The target is the IrrE N-terminal-like domain-containing protein from Romboutsia.

Target sequence: MKINYIRETLRRVTYCYDSSDPEELINAMGIKLNYLPNYTDINKLKGCYGMIKGEKVILIHPDLDDIGRREVCAHELGHAVLHPTTNALFLATYTYFRLGTLETEADTGASELLLSDEICYKYIGKEYNEIAYLEKVPVRYVELKMNNFKKRTSKVMKC

Starting minibinder sequence: SNPELLRRIVNRKEAISDAKQEIFETRNAPDSELTPAEKKRRVAAAFKRIRELQAEIQELVKQFN

All structures here are computer models, and all effects on binding are predicted from them rather than measured.

## Trial 1: positions 7 and 55

The binder receives valine in place of Arg7, which rests against target Tyr39, and methionine in place of Ala55, which has no consistent target contact. The pair comes out far behind the starting design in the prediction. No reliable binding arrangement emerges, so neither substitution can be singled out.

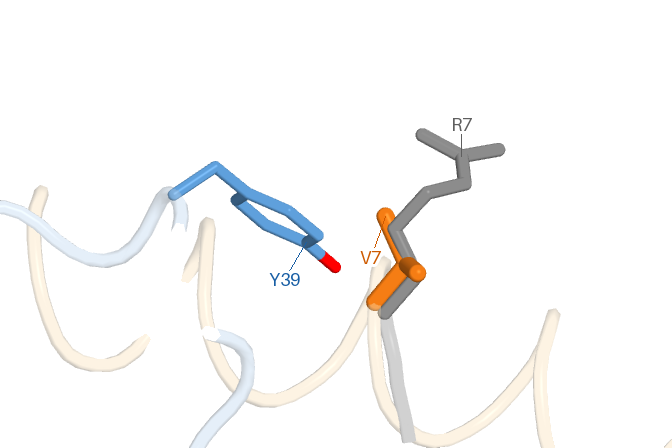
Valine (orange) in place of binder Arg7 (gray), with target Tyr39 (blue). Only one of the repeated predictions is pictured each time, with dashes for its possible hydrogen bonds; only those that persist from model to model count as bonds in the text.

## Trial 2: positions 10 and 55

Aspartate goes in place of Val10, which nestles against target Pro37, Tyr39 and Thr40, and isoleucine in place of Ala55. Together they are predicted to be very harmful. The binder's placement becomes uncertain; burying a charge against proline and tyrosine may be costly, although position 55 could also contribute.

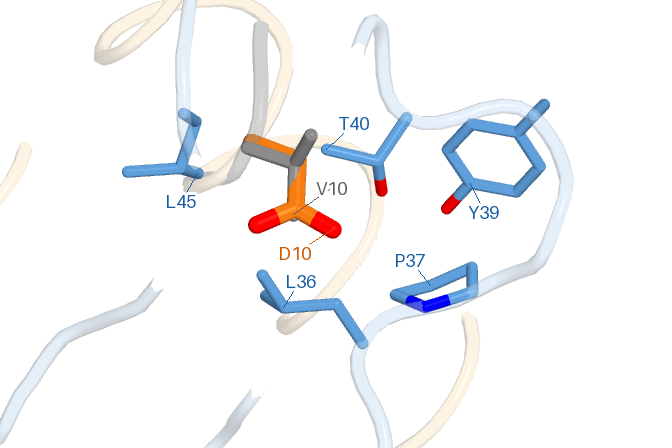
Aspartate in place of Val10, overlaid on the earlier pose, with target Pro37, Tyr39 and Thr40.

## Trial 3: positions 13 and 58

This trial puts arginine in place of both Lys13, which touches target Leu45, and Gln58, which touches target Phe90. The pair is predicted to be harmless but no improvement, and is not kept. Arg13 reaches target Leu45 and Leu89, and Arg58 hydrogen-bonds to the Phe90 backbone. Binder Ile57, Val61 and Asn65 also gain contacts, so added contacts alone do not ensure progress.

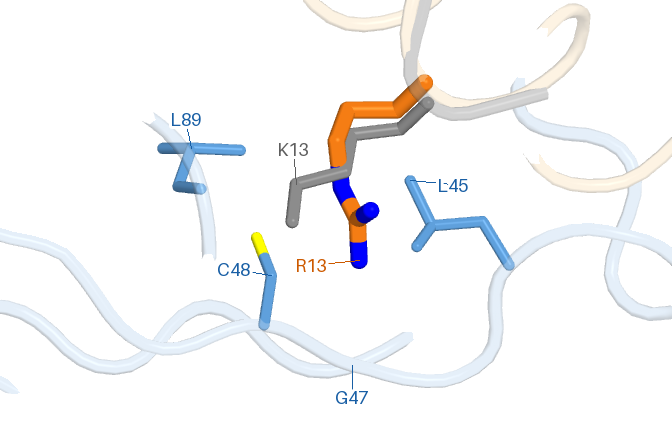
Arginine in place of Lys13, with target Leu45, Cys48 and Leu89.

## Trial 4: positions 7 and 47

Tyrosine is tried in place of Arg7, beside target Tyr39, with proline in place of Phe47, which lies against target Tyr96. In the prediction, this variant falls far behind. It has no dependable docked structure. Proline probably disrupts the binder's second helix, but its effect is not isolated.

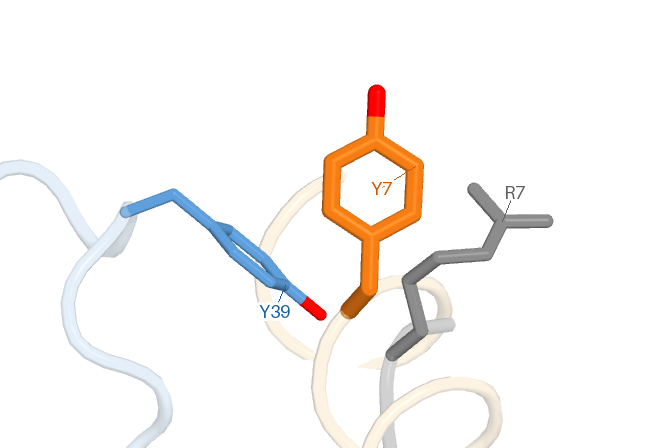
Tyrosine in place of Arg7, with target Tyr39.

## Trial 5: positions 21 and 24

The first helix takes arginine in place of Gln21 and valine in place of Phe24; neither original residue contacts the target steadily. The combination is predicted to be helpful and becomes the running best. Arg21 hydrogen-bonds to the backbone of target Asn43, Val24 has no steady partner, and binder Val61 loses contact with target Ile52. Arginine's longer reach may explain the gain, though valine could share the credit.

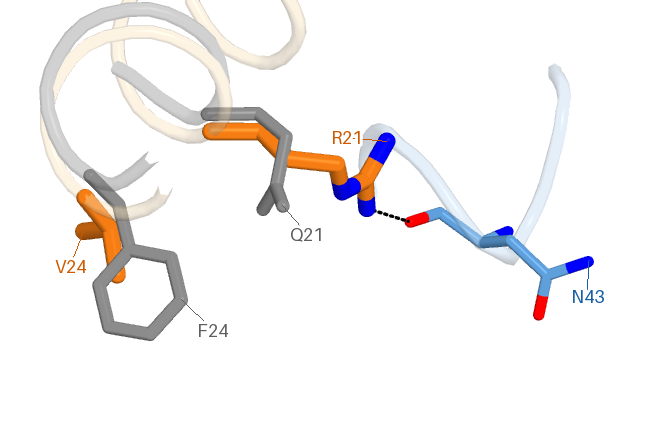
Arginine in place of Gln21 and valine in place of Phe24, with target Asn43.

## Trial 6: positions 14 and 49

Binder Glu14 hydrogen-bonds to the backbone of target Asp41 and leans on Lys44, while binder Arg49 has no regular target partner. Tryptophan in place of Glu14, with phenylalanine in place of Arg49, is predicted to be strongly harmful. The complex is too uncertain to interpret, though tryptophan might crowd the target loop.

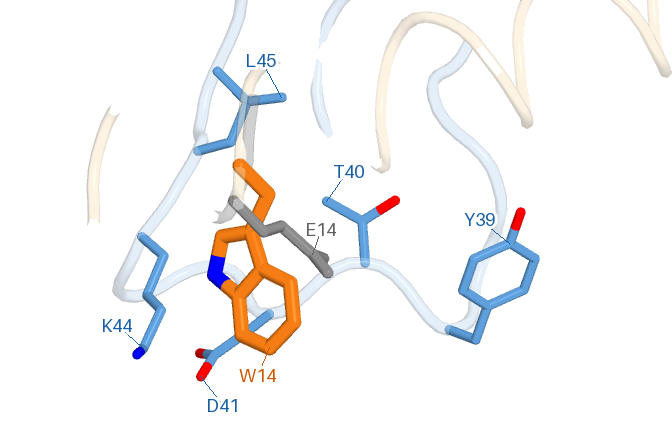
Tryptophan in place of Glu14, with target Thr40, Asp41 and Lys44.

## Trial 7: positions 14 and 47

Methionine goes in place of Glu14, beside target Asp41 and Lys44, and tryptophan in place of Phe47, beside target Tyr96. The design comes out ahead in the prediction, and both substitutions are carried forward.

The binder shifts: Met14 lies along target Thr40, Asp41 and Lys44, and Trp47 meets target Leu99. Binder Val61 regains target Ile52, Phe64 forms a backbone hydrogen bond with target Lys53, and Lys13 loses target Cys48. Removing a negative charge near Asp41 may help, as may the larger ring at position 47.

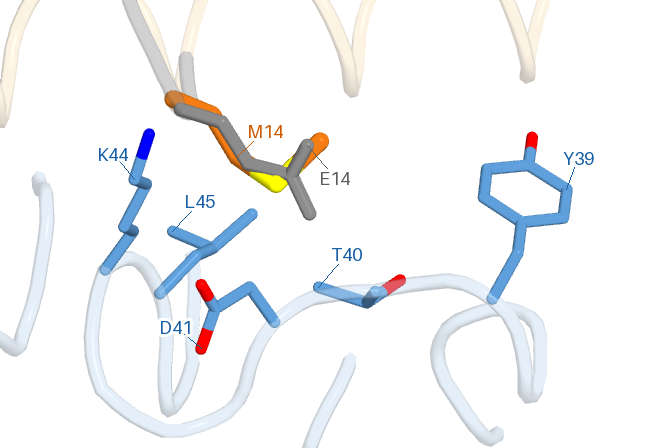
Methionine in place of Glu14, with target Thr40, Asp41 and Lys44.

## Trial 8: positions 6 and 54

The substitutions are glutamate in place of Leu6, which touches target Pro37, and tryptophan in place of Gln54, which touches target Leu91. The prediction puts them far behind the running best. With no trustworthy interface to inspect, lost nonpolar contact and excess bulk both remain possible causes.

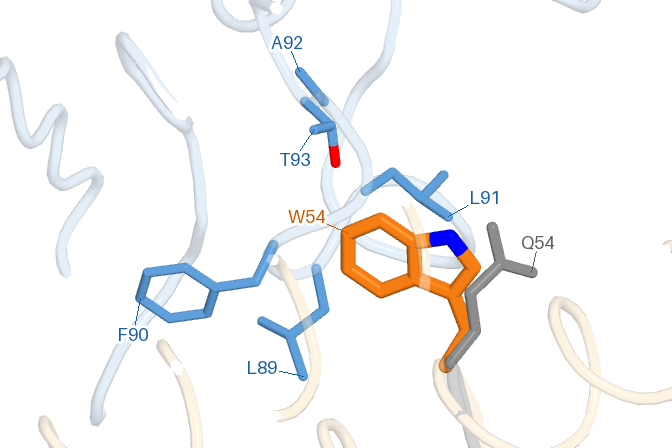
Tryptophan in place of Gln54, overlaid on the earlier pose, with target Leu89, Phe90 and Leu91.

## Trial 9: positions 14 and 24

Arginine is introduced in place of Met14, which contacts target Thr40, Asp41 and Lys44, along with isoleucine in place of Val24, which lacks a steady contact. The predicted effect is very harmful. The binder cannot be placed reliably. Repulsion between Arg14 and target Lys44 is plausible, but isoleucine's part is unknown.

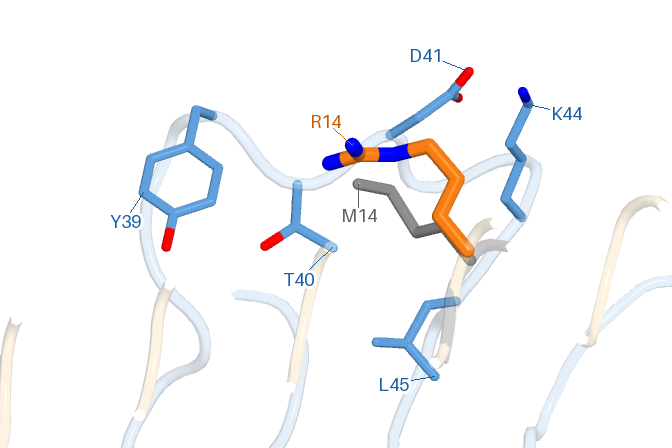
Arginine in place of Met14, overlaid on the earlier pose, with target Asp41 and Lys44.

## Trial 10: position 61

The sole substitution is tyrosine in place of Val61, which sits among target Ile52, Leu89 and Phe90. It comes out behind in the prediction. Tyr61 keeps those neighbors, touches target Met51 and hydrogen-bonds to its backbone, while binder Lys13 regains target Cys48. These contacts do not explain the setback.

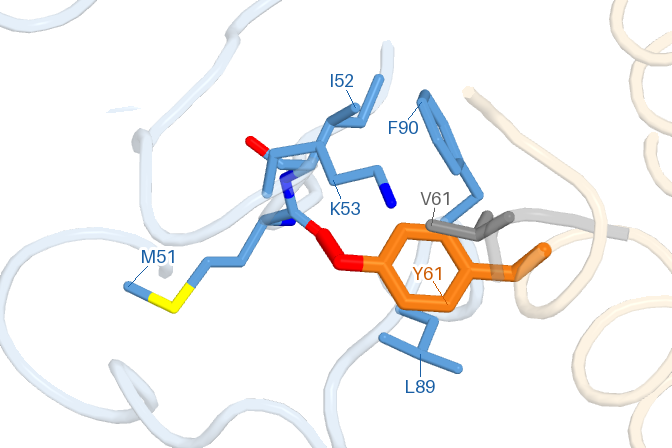
Tyrosine in place of Val61, with target Met51, Ile52, Leu89 and Phe90.

## Trial 11: positions 20 and 64

Leucine stands in place of Lys20, which touches target Leu99, and glutamine in place of Phe64, which covers target Ile52 and makes a backbone hydrogen bond with Lys53. This pair is predicted to be very harmful. Leu20 keeps Leu99 and adds target Tyr94, and binder Lys13 reaches target Cys48, but Gln64 only grazes Ile52 and Lys53. Losing the aromatic ring is the likelier cause, though it is not tested alone.

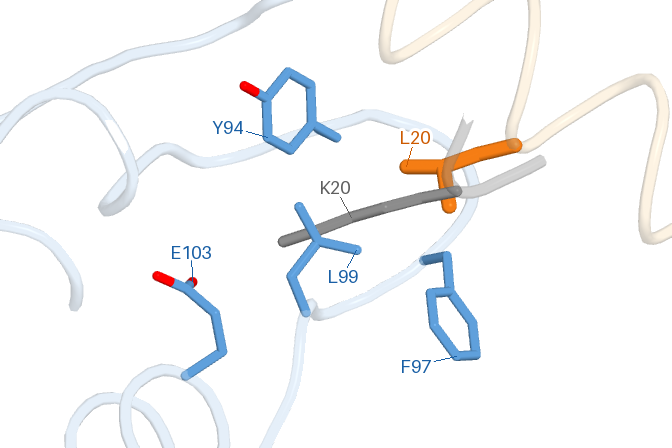
Leucine in place of Lys20, with target Tyr94, Phe97 and Leu99.

## Trial 12: positions 9 and 24

Asparagine in place of Ile9 and leucine in place of Val24 alter binder positions without persistent target contacts. The variant lands far behind in the prediction. It yields no credible complex, leaving the result unexplained by contacts; Ile9 might support the binder's own fold.

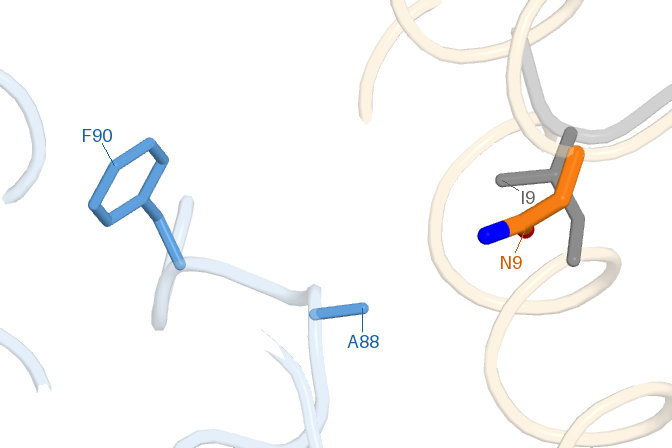
Asparagine in place of Ile9, with target Ala88 and Phe90.

## Trial 13: position 13

Leucine goes in place of Lys13, which now rests on target Leu45 and Phe90. This single substitution is predicted to be helpful and joins the running best. Leu13 retains both contacts and adds target Cys48. A nonpolar side chain probably suits this hydrophobic patch better than a charged one.

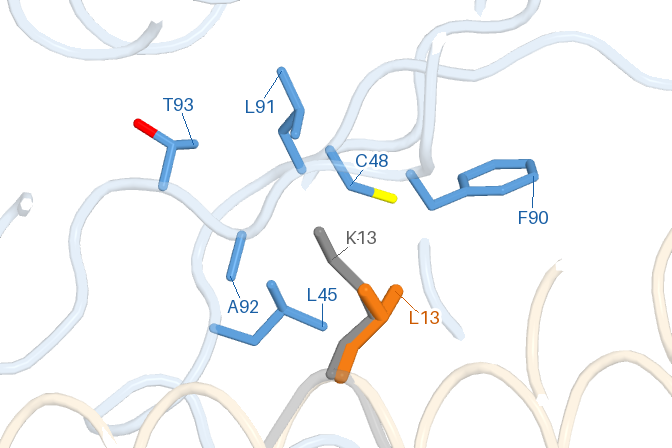
Leucine in place of Lys13, with target Leu45, Cys48 and Phe90.

## Trial 14: position 13

Aspartate is tried in place of Leu13, the partner of target Leu45, Cys48 and Phe90. In the prediction it comes out behind. Asp13 still touches Leu45 and Phe90 but loses Cys48, consistent with a short, charged side chain fitting this oily surface poorly.

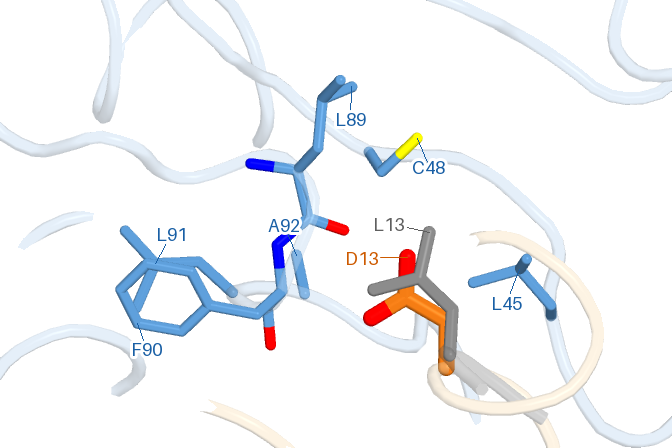
Aspartate in place of Leu13, with target Leu45, Cys48 and Phe90.

## Trial 15: positions 6 and 64

The binder takes tyrosine in place of Leu6, next to target Pro37, and aspartate in place of Phe64, next to target Ile52 and Lys53. The combination is predicted to be harmful. Tyr6 contacts Ile52 instead of Pro37, and Asp64 merely brushes Lys53. Target Tyr39 loses binder Val10 but gains Met14 and a hydrogen bond from Asn11. As in trial 11, removing phenylalanine may be responsible, but a second substitution clouds the comparison.

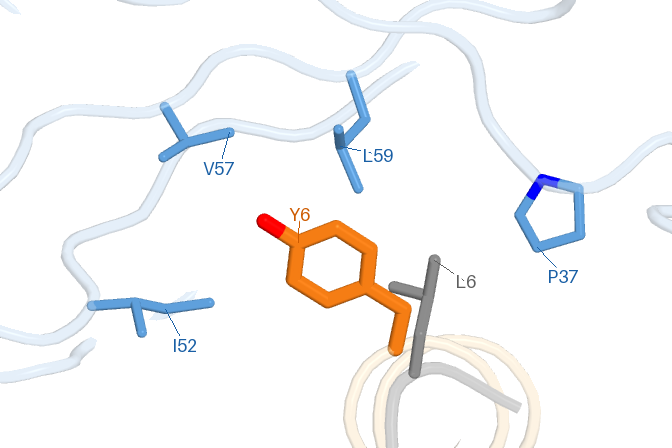
Tyrosine in place of Leu6, with target Pro37 and Ile52.

## Trial 16: position 14

Glutamine goes in place of Met14, which now spans target Thr40, Asp41, Lys44 and Leu45. It is predicted to be harmless, roughly level with the running best, and methionine stays. Gln14 hydrogen-bonds to the Asp41 backbone and touches Lys44 and Leu45, suggesting that a polar bond can offset reduced packing here.

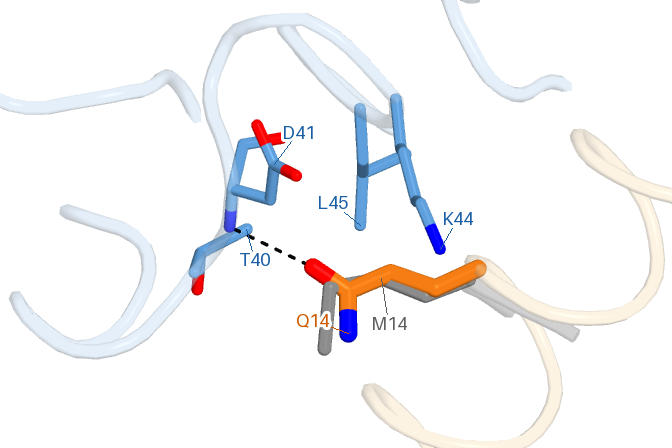
Glutamine in place of Met14, with target Thr40, Asp41, Lys44 and Leu45.

## The overall best and what the target favors

The design from trial 13 is the overall best, far ahead of the start in the prediction. It carries Leu13, Met14, Arg21, Val24 and Trp47.

Final sequence: SNPELLRRIVNRLMAISDAKREIVETRNAPDSELTPAEKKRRVAAAWKRIRELQAEIQELVKQFN

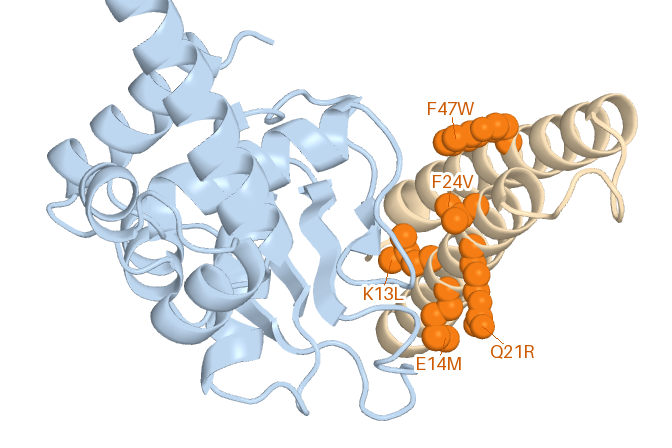
The final complex, with the target pale blue, the binder pale orange and side chains that differ from the start as orange spheres.

On the binder's first helix, the predictions favor nonpolar Leu6 and Val10 against target Pro37, with Arg7 on target Tyr39. The best-isolated preference is for leucine over lysine or aspartate at position 13, facing target Leu45, Cys48 and Phe90. Position 14 suits a flexible, uncharged side chain, either methionine or glutamine. Target Lys44 takes a backbone hydrogen bond from binder Ser17 and a salt bridge from Asp18.

In the final model, binder Lys20, Ile23, Val24 and Trp47 surround target Leu99. Val24 also meets target Phe97, as does Arg21, which no longer shows its earlier hydrogen bond. Binder Gln54, Ile57, Gln58 and Val61 cover target Leu89 and Phe90. Beside target Ile52, the predictions favor compact valine over tyrosine at 61 and, apparently, an aromatic ring at 64.

They argue against charge at 13 and, less certainly because the substitutions came in pairs, against acidic residues at 6 or 10, tryptophan or arginine at 14, proline in the second helix, and polar residues at 64.